A minibinder on the WASP-binding domain of a sorting nexin

Let's begin with the surface our binder covers. The target is the WASP-binding domain of a sorting nexin, and the site is mostly helical, a hydrophobic patch bordered by acidic and polar side chains, with a loop to one side.

Here is the target: MEWKTGKRKAEKDELAGSMIFFTMEPEAPDLDLIEVEQKCEAVSRFTKSMDDGVKDLLNVGQEHWKRCTGPLPKEYQKIGKALQNLSLVFSTSGYQGETDLNNAITEAGKTYEAIANLVEEQPKKDLHYLMETNHEYKGFLSCFPDIISAHKAAIEKVKESDKLVATSKITQQDKLNMVKRVSTMSFALQAEMNHFHSNRIYDYNSVIRLYLEQQIEFYETIAEKLKQALGRFPVM

And here is the starting binder, 82 residues long: SFREEVREILEAIRKARKKGKDGSSEIMLLTMRLMYILRKNRDDPDFKEVIEELRELAKELARDGDEKLYYRIKFIIRRFDR

Computed backbone of the complex, before any changes:
Amino acid sequence: MEWKTGKRKAEKDELAGSMIFFTMEPEAPDLDLIEVEQKCEAVSRFTKSMDDGVKDLLNVGQEHWKRCTGPLPKEYQKIGKALQNLSLVFSTSGYQGETDLNNAITEAGKTYEAIANLVEEQPKKDLHYLMETNHEYKGFLSCFPDIISAHKAAIEKVKESDKLVATSKITQQDKLNMVKRVSTMSFALQAEMNHFHSNRIYDYNSVIRLYLEQQIEFYETIAEKLKQALGRFPVM
Amino acid sequence: SFREEVREILEAIRKARKKGKDGSSEIMLLTMRLMYILRKNRDDPDFKEVIEELRELAKELARDGDEKLYYRIKFIIRRFDR
């Protein structure tokens, strides 16, 4: 009886059988184990490298978000308040003829406070979407370690199958079924990687384009506010 | 039917989540099966309703703080969100 061994074998066979389930191919290609292993390793290497790259961009983006919503706006607010206070100080002089300068300095100070608000709100318009796309890819990439592990285990069973047939531990038909499962798993994995690459090219082109467009709008808005403030200071 | 098959997968995902780490491999396989079935049935008249069921699952996952599975479901939805 194989209750103990049967349960563990059944769990491994169930996992391999479940991977065949999502292919729905009428026929899998003939098996070339060298090619199958090479393709499996290529997927493993790429998905690991991409997982690292996605995680790194998320970390950098989170640190930038923290700066935009905390210290950076405060620095702009400090400049703005200091200019407004200087204008108040100037107005206590009693000197006539300085009203235009003092008003211009006050408005420049208010301009920097407005810039602080723009900085604080900017991540919601651009960085948010870049980070959301990367979070989604991180979430999906987390599927690959288990898929790769199951595929490698099935490959190893096929490598052992000739010995198992020769020692009558499995039948020749059992070996043929194992070979078909590995071939189907490999074909399914490659089909999924083709979808993944196509989706990735579209998604990252789209989200980086959005990010850059919003960054351009941000800097153009700041530049326009500064030009308005500058216009209150005549060339003398 | 297409709707019924998706509902079975989503319910199986909910059950596997209750197993914690022991259900992790099962959830991974259900995710891949879900993507396959959605691709196969892209033109089904119920497709939009099925996507809304996925959005409801994503809301559940967000409320529960299951960040990893939340983003897996969001990844899937994005494939079909025009």

The binder's second helix lays Met28, Met32 and Met35 across the patch formed by target Phe140, Cys143 and Ile147. Its fourth helix brings Tyr71, Lys74, Phe75 and Arg78 around target Glu136. Every structure and every effect on binding that I describe is computed, and none is measured. Each mutant is made from the best design so far, which I call the parent sequence.

We start with lysine in place of Ser25 and tyrosine in place of Arg39. The predicted outcome for engagement of the target is essentially no change. Binder Arg39 has a salt bridge to target Glu192, whereas the tyrosine finds no lasting partner. Meanwhile, in a shifted pose, the lysine reaches further than serine, lying against target Asp146 and hydrogen bonding to Ser149. A gain may be offsetting a loss. We keep the parent sequence.

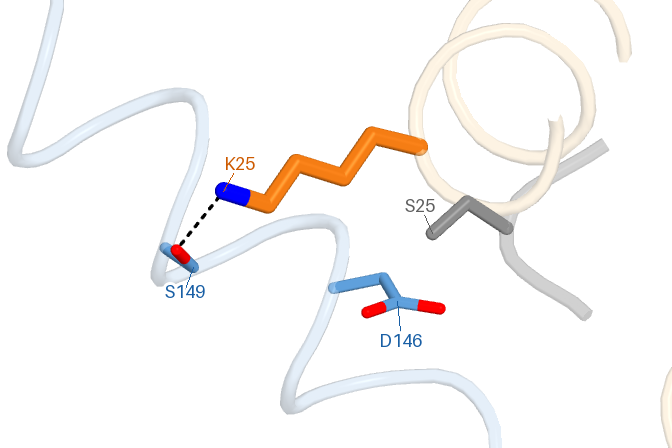
Lysine (orange) in place of binder Ser25 (gray), with target Asp146 and Ser149 in blue. Each close-up shows one of several predicted models, with close polar atoms joined by dashes; the discussion ignores those that don't recur across predictions.

On the fourth helix, lysine in place of Arg72 with alanine in place of Lys74 is a large loss for predicted binding. The arginine rests on target Gly139 and Cys143 and hydrogen bonds to Ser142 and the Gly139 backbone. Lysine, lacking that broad, branched tip, keeps only the Ser142 bond. The alanine gives up target Glu136, and the binder moves. Either mutation could be responsible.

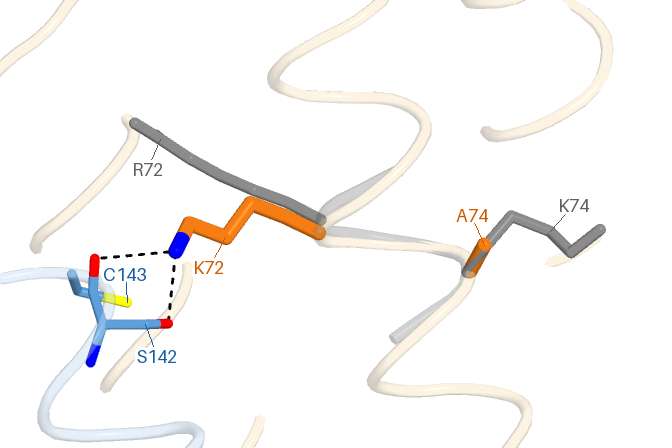
Lysine in place of Arg72 and alanine in place of Lys74, near target Ser142 and Cys143, with the parent overlaid on the new pose.

Now take alanine in place of Leu29 and histidine in place of Arg78. Put simply, this binder is expected to stick much less tightly. In the parent sequence, the leucine touches target Leu15 and Ser18, while the arginine hydrogen bonds to target Thr133 and pairs with Glu136. The mutant cannot be placed reliably, so I can only infer that a small alanine and a shorter, mostly neutral histidine fail to fill those roles.

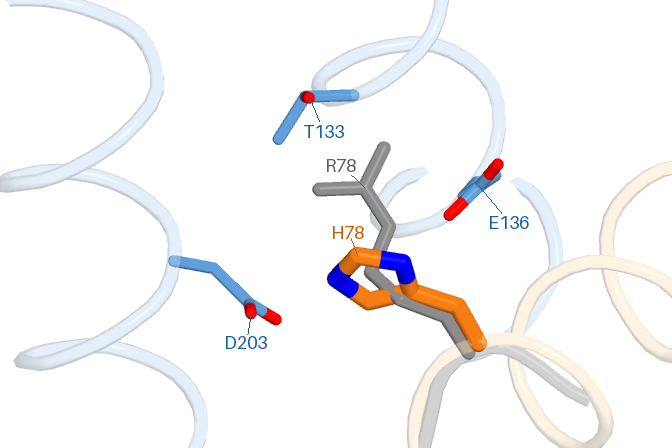
Histidine in place of Arg78, laid onto the parent's pose beside target Thr133, Glu136 and Asp203.

Phenylalanine in place of Met32, together with tyrosine in place of Phe75, boosts predicted affinity. The new ring at 32 keeps methionine's contacts with target Phe140, Ile147 and Glu192 and trades Phe22 for Cys143. The tyrosine sits on target Glu136, Tyr137 and Phe140 as its predecessor does, and binder Thr31 now meets target Phe140 too. A rigid ring may fill the hydrophobic patch better than methionine, but we cannot divide the credit. Both mutations enter the parent sequence.

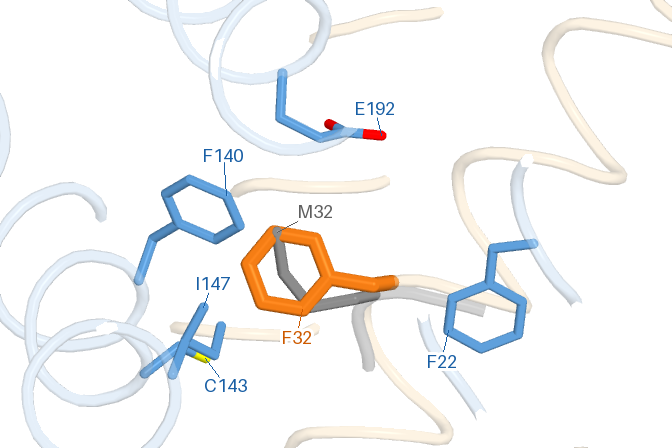
Phenylalanine in place of Met32, among target Phe22, Phe140, Cys143, Ile147 and Glu192.

For the mutant with methionine in place of Phe32 and alanine in place of Arg33, the modelled interface binds far worse. Methionine returns to its earlier contacts, touching target Phe22 instead of Cys143, and binder Thr31 slides from target Phe140 to Cys143. The alanine only grazes target Phe22, where the arginine rests. This fits a preference for phenylalanine at 32, though losing the arginine may also matter.

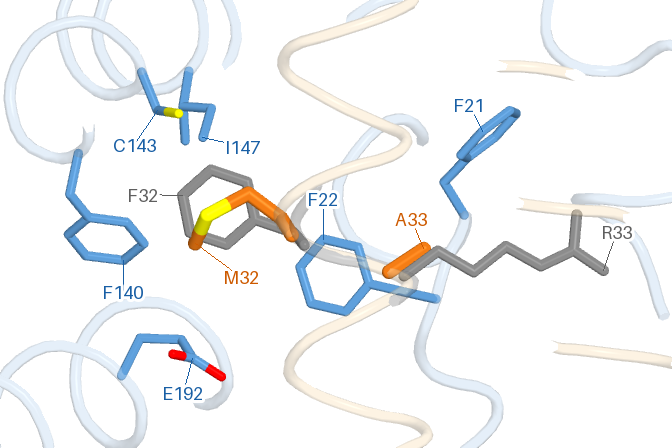
Methionine in place of Phe32 and alanine in place of Arg33, with target Phe22, Phe140, Cys143 and Ile147.

With aspartate in place of Leu29 and leucine in place of Tyr71, the computed outcome for engagement is a large loss. Binder Leu29 lies against target Leu15, Ser18 and Phe22, a largely greasy setting that probably disfavors a charge. Binder Tyr71 spans target Glu132, His135 and Glu136 and donates a hydrogen bond to Glu132, which leucine cannot do. No dependable pose emerges to test either idea.

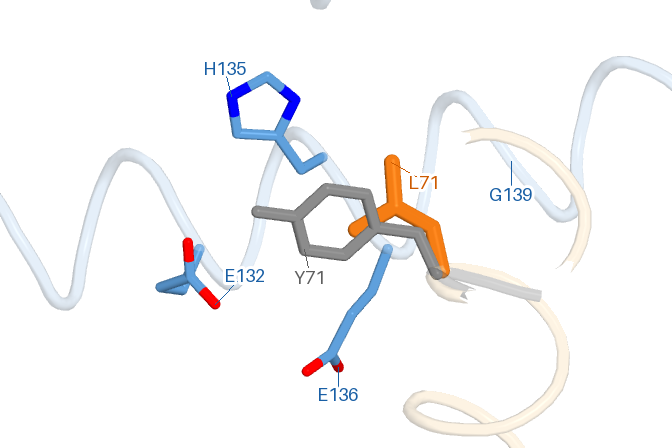
Leucine in place of Tyr71, laid onto the parent's pose by target Glu132, His135, Glu136 and Gly139.

Isoleucine in place of Phe32 with phenylalanine in place of Arg39 is a heavy loss for predicted binding. The binder shifts, and position 32 leaves the hydrophobic patch to merely brush target Ser18. The ring at 39 replaces neither the salt bridge to target Glu192 nor the contact with His195. Both new side chains are hydrophobic, so that property alone seems insufficient.

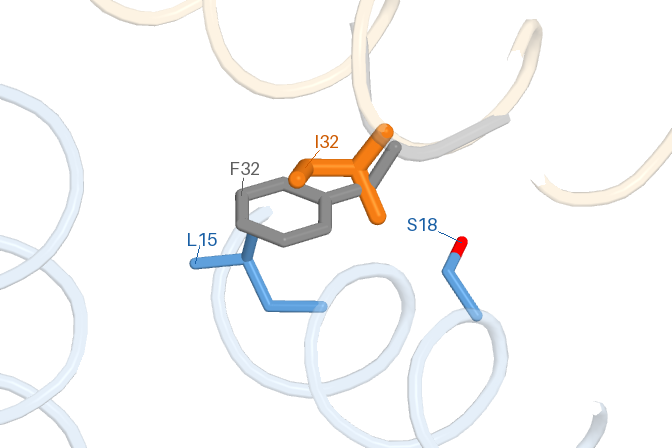
Isoleucine in place of Phe32, near target Leu15 and Ser18, with the parent overlaid on the new pose.

Next comes phenylalanine in place of Tyr71 and glutamate in place of Tyr75. In plain terms, the binder is predicted to hold on far less tightly. It has no trustworthy pose, so we reason from the parent sequence. Phenylalanine lacks the hydroxyl that bonds to target Glu132. Glutamate removes a ring from target Tyr137 and Phe140 and would put a negative charge beside Glu136.

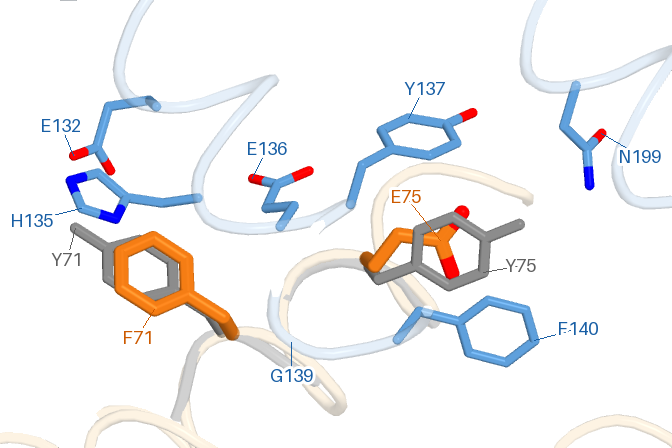
Phenylalanine in place of Tyr71 and glutamate in place of Tyr75, laid onto the parent's pose by target Glu132, Glu136, Tyr137 and Phe140.

Glutamate in place of Tyr75, now with glutamate in place of Arg79, severely compromises computed affinity. Position 75 keeps target Phe140 but loses Glu136 and Tyr137. Position 79 abandons target Asn199 and its salt bridge with Asp203, bonding to His195 instead. As the binder moves, its Phe32 comes off target Phe140. Repulsion from this acidic surface is a plausible cause.

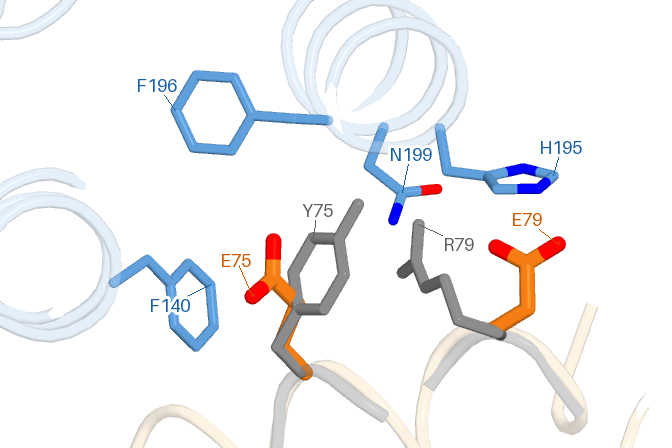
Glutamates in place of Tyr75 and Arg79, near target Phe140, His195, Phe196 and Asn199, with the parent overlaid on the new pose.

For the mutant with threonine in place of Tyr71 and histidine in place of Tyr75, the interface is expected to bind much worse. The two tyrosines cover the target helix from Glu132 to Phe140. Smaller polar side chains would probably leave some of that surface bare, although the mutant's placement is too uncertain to show it.

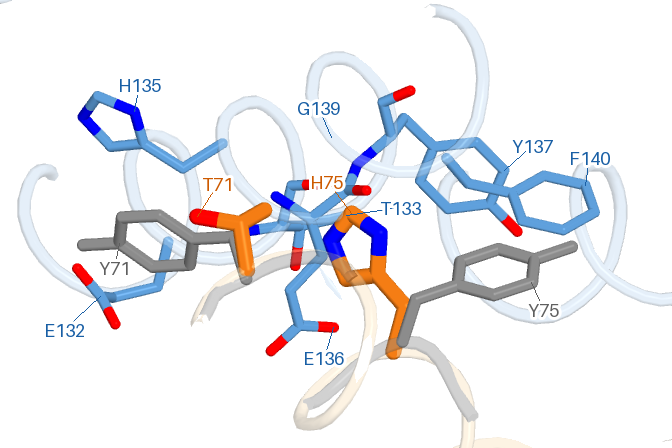
Threonine in place of Tyr71 and histidine in place of Tyr75, laid onto the parent's pose by target Glu132, His135, Glu136, Tyr137 and Phe140.

The predicted outcome of tyrosine in place of Arg39 and phenylalanine in place of Tyr75 is a steep drop in engagement. Position 39 again loses its salt bridge to target Glu192. In an altered pose, the ring at 75 keeps target Phe140 but moves from Glu136 and Tyr137 to Glu192, His195 and Phe196. Notice that our first mutant carries both these residues at no apparent cost, so their effect seems to depend on the surrounding sequence.

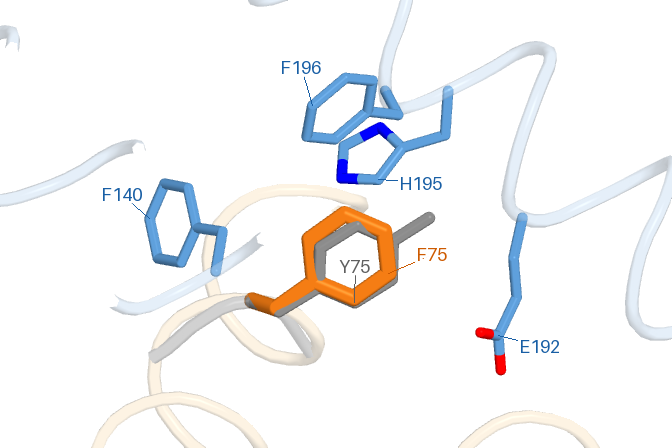
Phenylalanine in place of Tyr75, near target Phe140, Glu192, His195 and Phe196, with the parent overlaid on the new pose.

Glutamate in place of binder Asp22 with isoleucine in place of Met35 is predicted to be roughly binding-neutral. Neither acid at 22 holds a contact with the target, and isoleucine leans on target Phe140 just as methionine does. Elsewhere, binder Arg79 loses its salt bridge to target Asp203, which binder Arg78 now touches. The exchanges appear to balance, and the parent sequence stays.

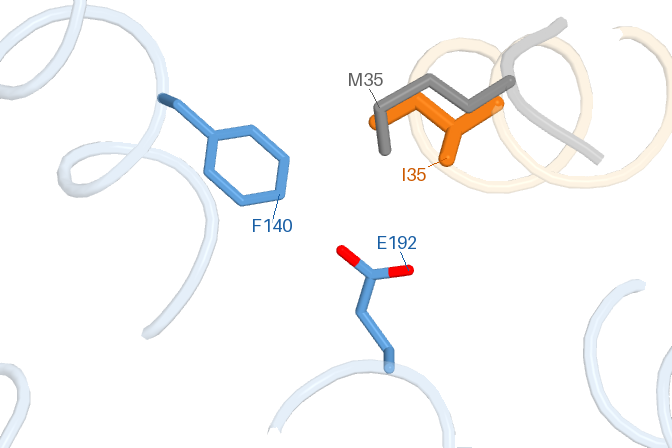
Isoleucine in place of Met35, with target Phe140 and Glu192.

Consider serine in place of Arg39 and glutamate in place of Tyr71. Put simply, the modelled binder sticks far less tightly. Serine cannot reproduce arginine's salt bridge to target Glu192, and glutamate would sit where the tyrosine meets target Glu132 and Glu136. Both make the binder more negative opposite acidic residues, a likely explanation, though there is no reliable pose to inspect.

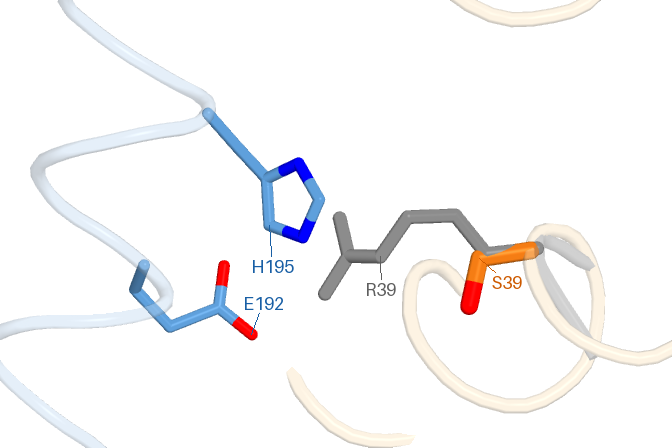
Serine in place of Arg39, laid onto the parent's pose beside target Glu192 and His195.

Glutamate in place of Arg33 with lysine in place of Arg78 sharply compromises predicted affinity. Position 33 moves from target Phe22 to Ile20. The lysine keeps the positive charge, yet leaves target Thr133 and Glu136 for Phe140 and a salt bridge with Asp203. In this rearranged complex, binder Phe32 loses target Phe140 and Cys143, and the new contacts apparently do not compensate.

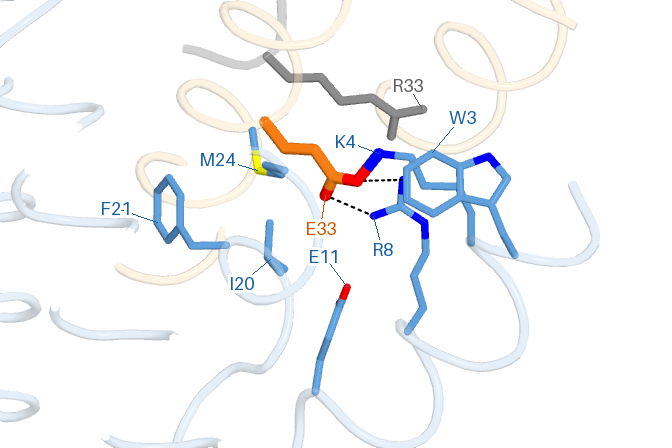
Glutamate in place of Arg33, with target residues including Arg8, Ile20, Phe21 and Met24.

For the mutant with tyrosine in place of Phe32 and histidine in place of Arg33, the computed interface binds far worse. The pose changes, and the tyrosine retains only target Glu192, losing Phe140, Cys143 and Ile147. The histidine hardly reaches target Phe22. Burying a hydroxyl in the hydrophobic patch may be costly, but position 33 changes too, so the cause remains open.

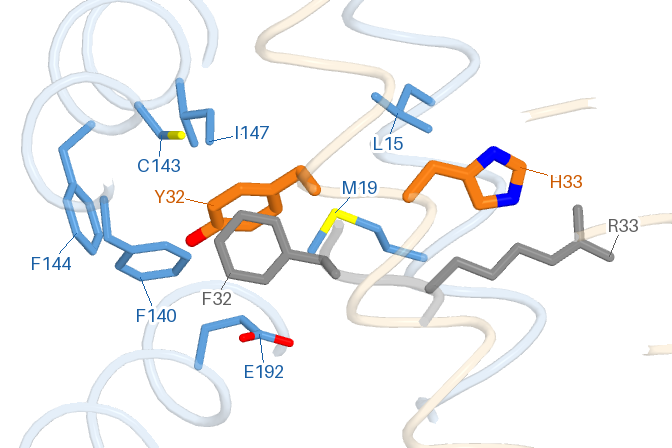
Tyrosine in place of Phe32 and histidine in place of Arg33, with target Phe140, Cys143, Phe144, Ile147 and Glu192.

Lysine in place of Met28 with glutamate in place of Lys68 is a gain for predicted binding. The new lysine preserves methionine's contacts with target Cys143 and Asp146, reaches Ser142 and adds a salt bridge to Asp146. A long carbon chain with a charged tip seems well suited to this edge of the patch. The glutamate hydrogen bonds to target Ser142, which the old lysine only skims. The binder resettles, and its Phe32 now also meets target Phe144. Either mutation may drive the gain, and both are kept.

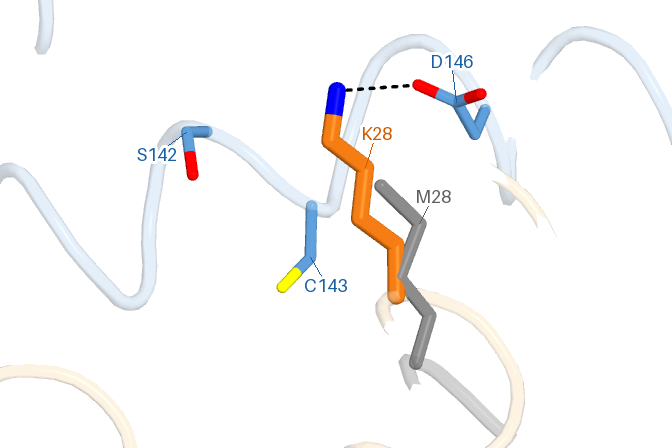
Lysine in place of Met28, with target Ser142, Cys143 and Asp146.

That gives us the best design overall. It carries Lys28, Phe32, Glu68 and Tyr75, has a confidently modelled interface, and is predicted to bind far better than the starting binder.

Here is its sequence: SFREEVREILEAIRKARKKGKDGSSEIKLLTFRLMYILRKNRDDPDFKEVIEELRELAKELARDGDEELYYRIKYIIRRFDR

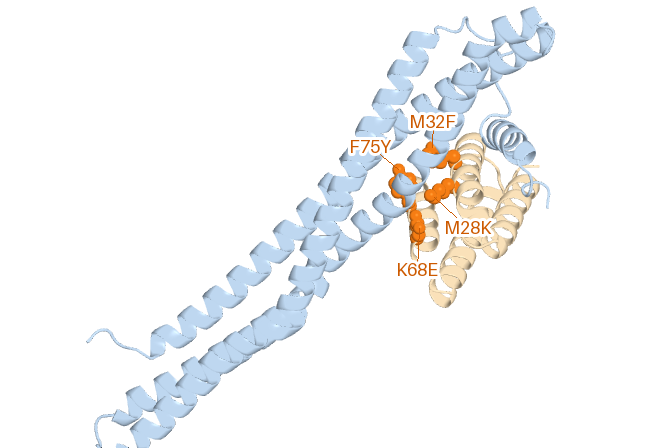
The whole final complex, with the target pale blue, the binder pale orange and the side chains that differ from the start as orange spheres.

So what does this target want? Mutations come in pairs here, so each preference is an inference. At the center, the predictions favor phenylalanine at binder position 32, against target Phe140, Cys143, Phe144 and Ile147. Binder Leu29 and Thr31 flank it, and either methionine or isoleucine serves at 35. On the fourth helix they favor tyrosines at 71 and 75, covering the target from Glu132 to Phe140.

Around that center, they favor long, positive side chains facing the target's acids: binder Lys28 to target Asp146, and binder Arg39, Arg78 and Arg79 to target Glu192, Glu136 and Asp203 respectively. Binder Arg72 and Glu68 supply hydrogen bonds to target Ser142. The predictions argue against acids at binder positions 29, 33, 71, 75 and 79, and against shrinking the central rings. They also advise care with swaps that look conservative, since lysine at 72 or 78 and tyrosine at 32 each appear in a mutant expected to bind far worse.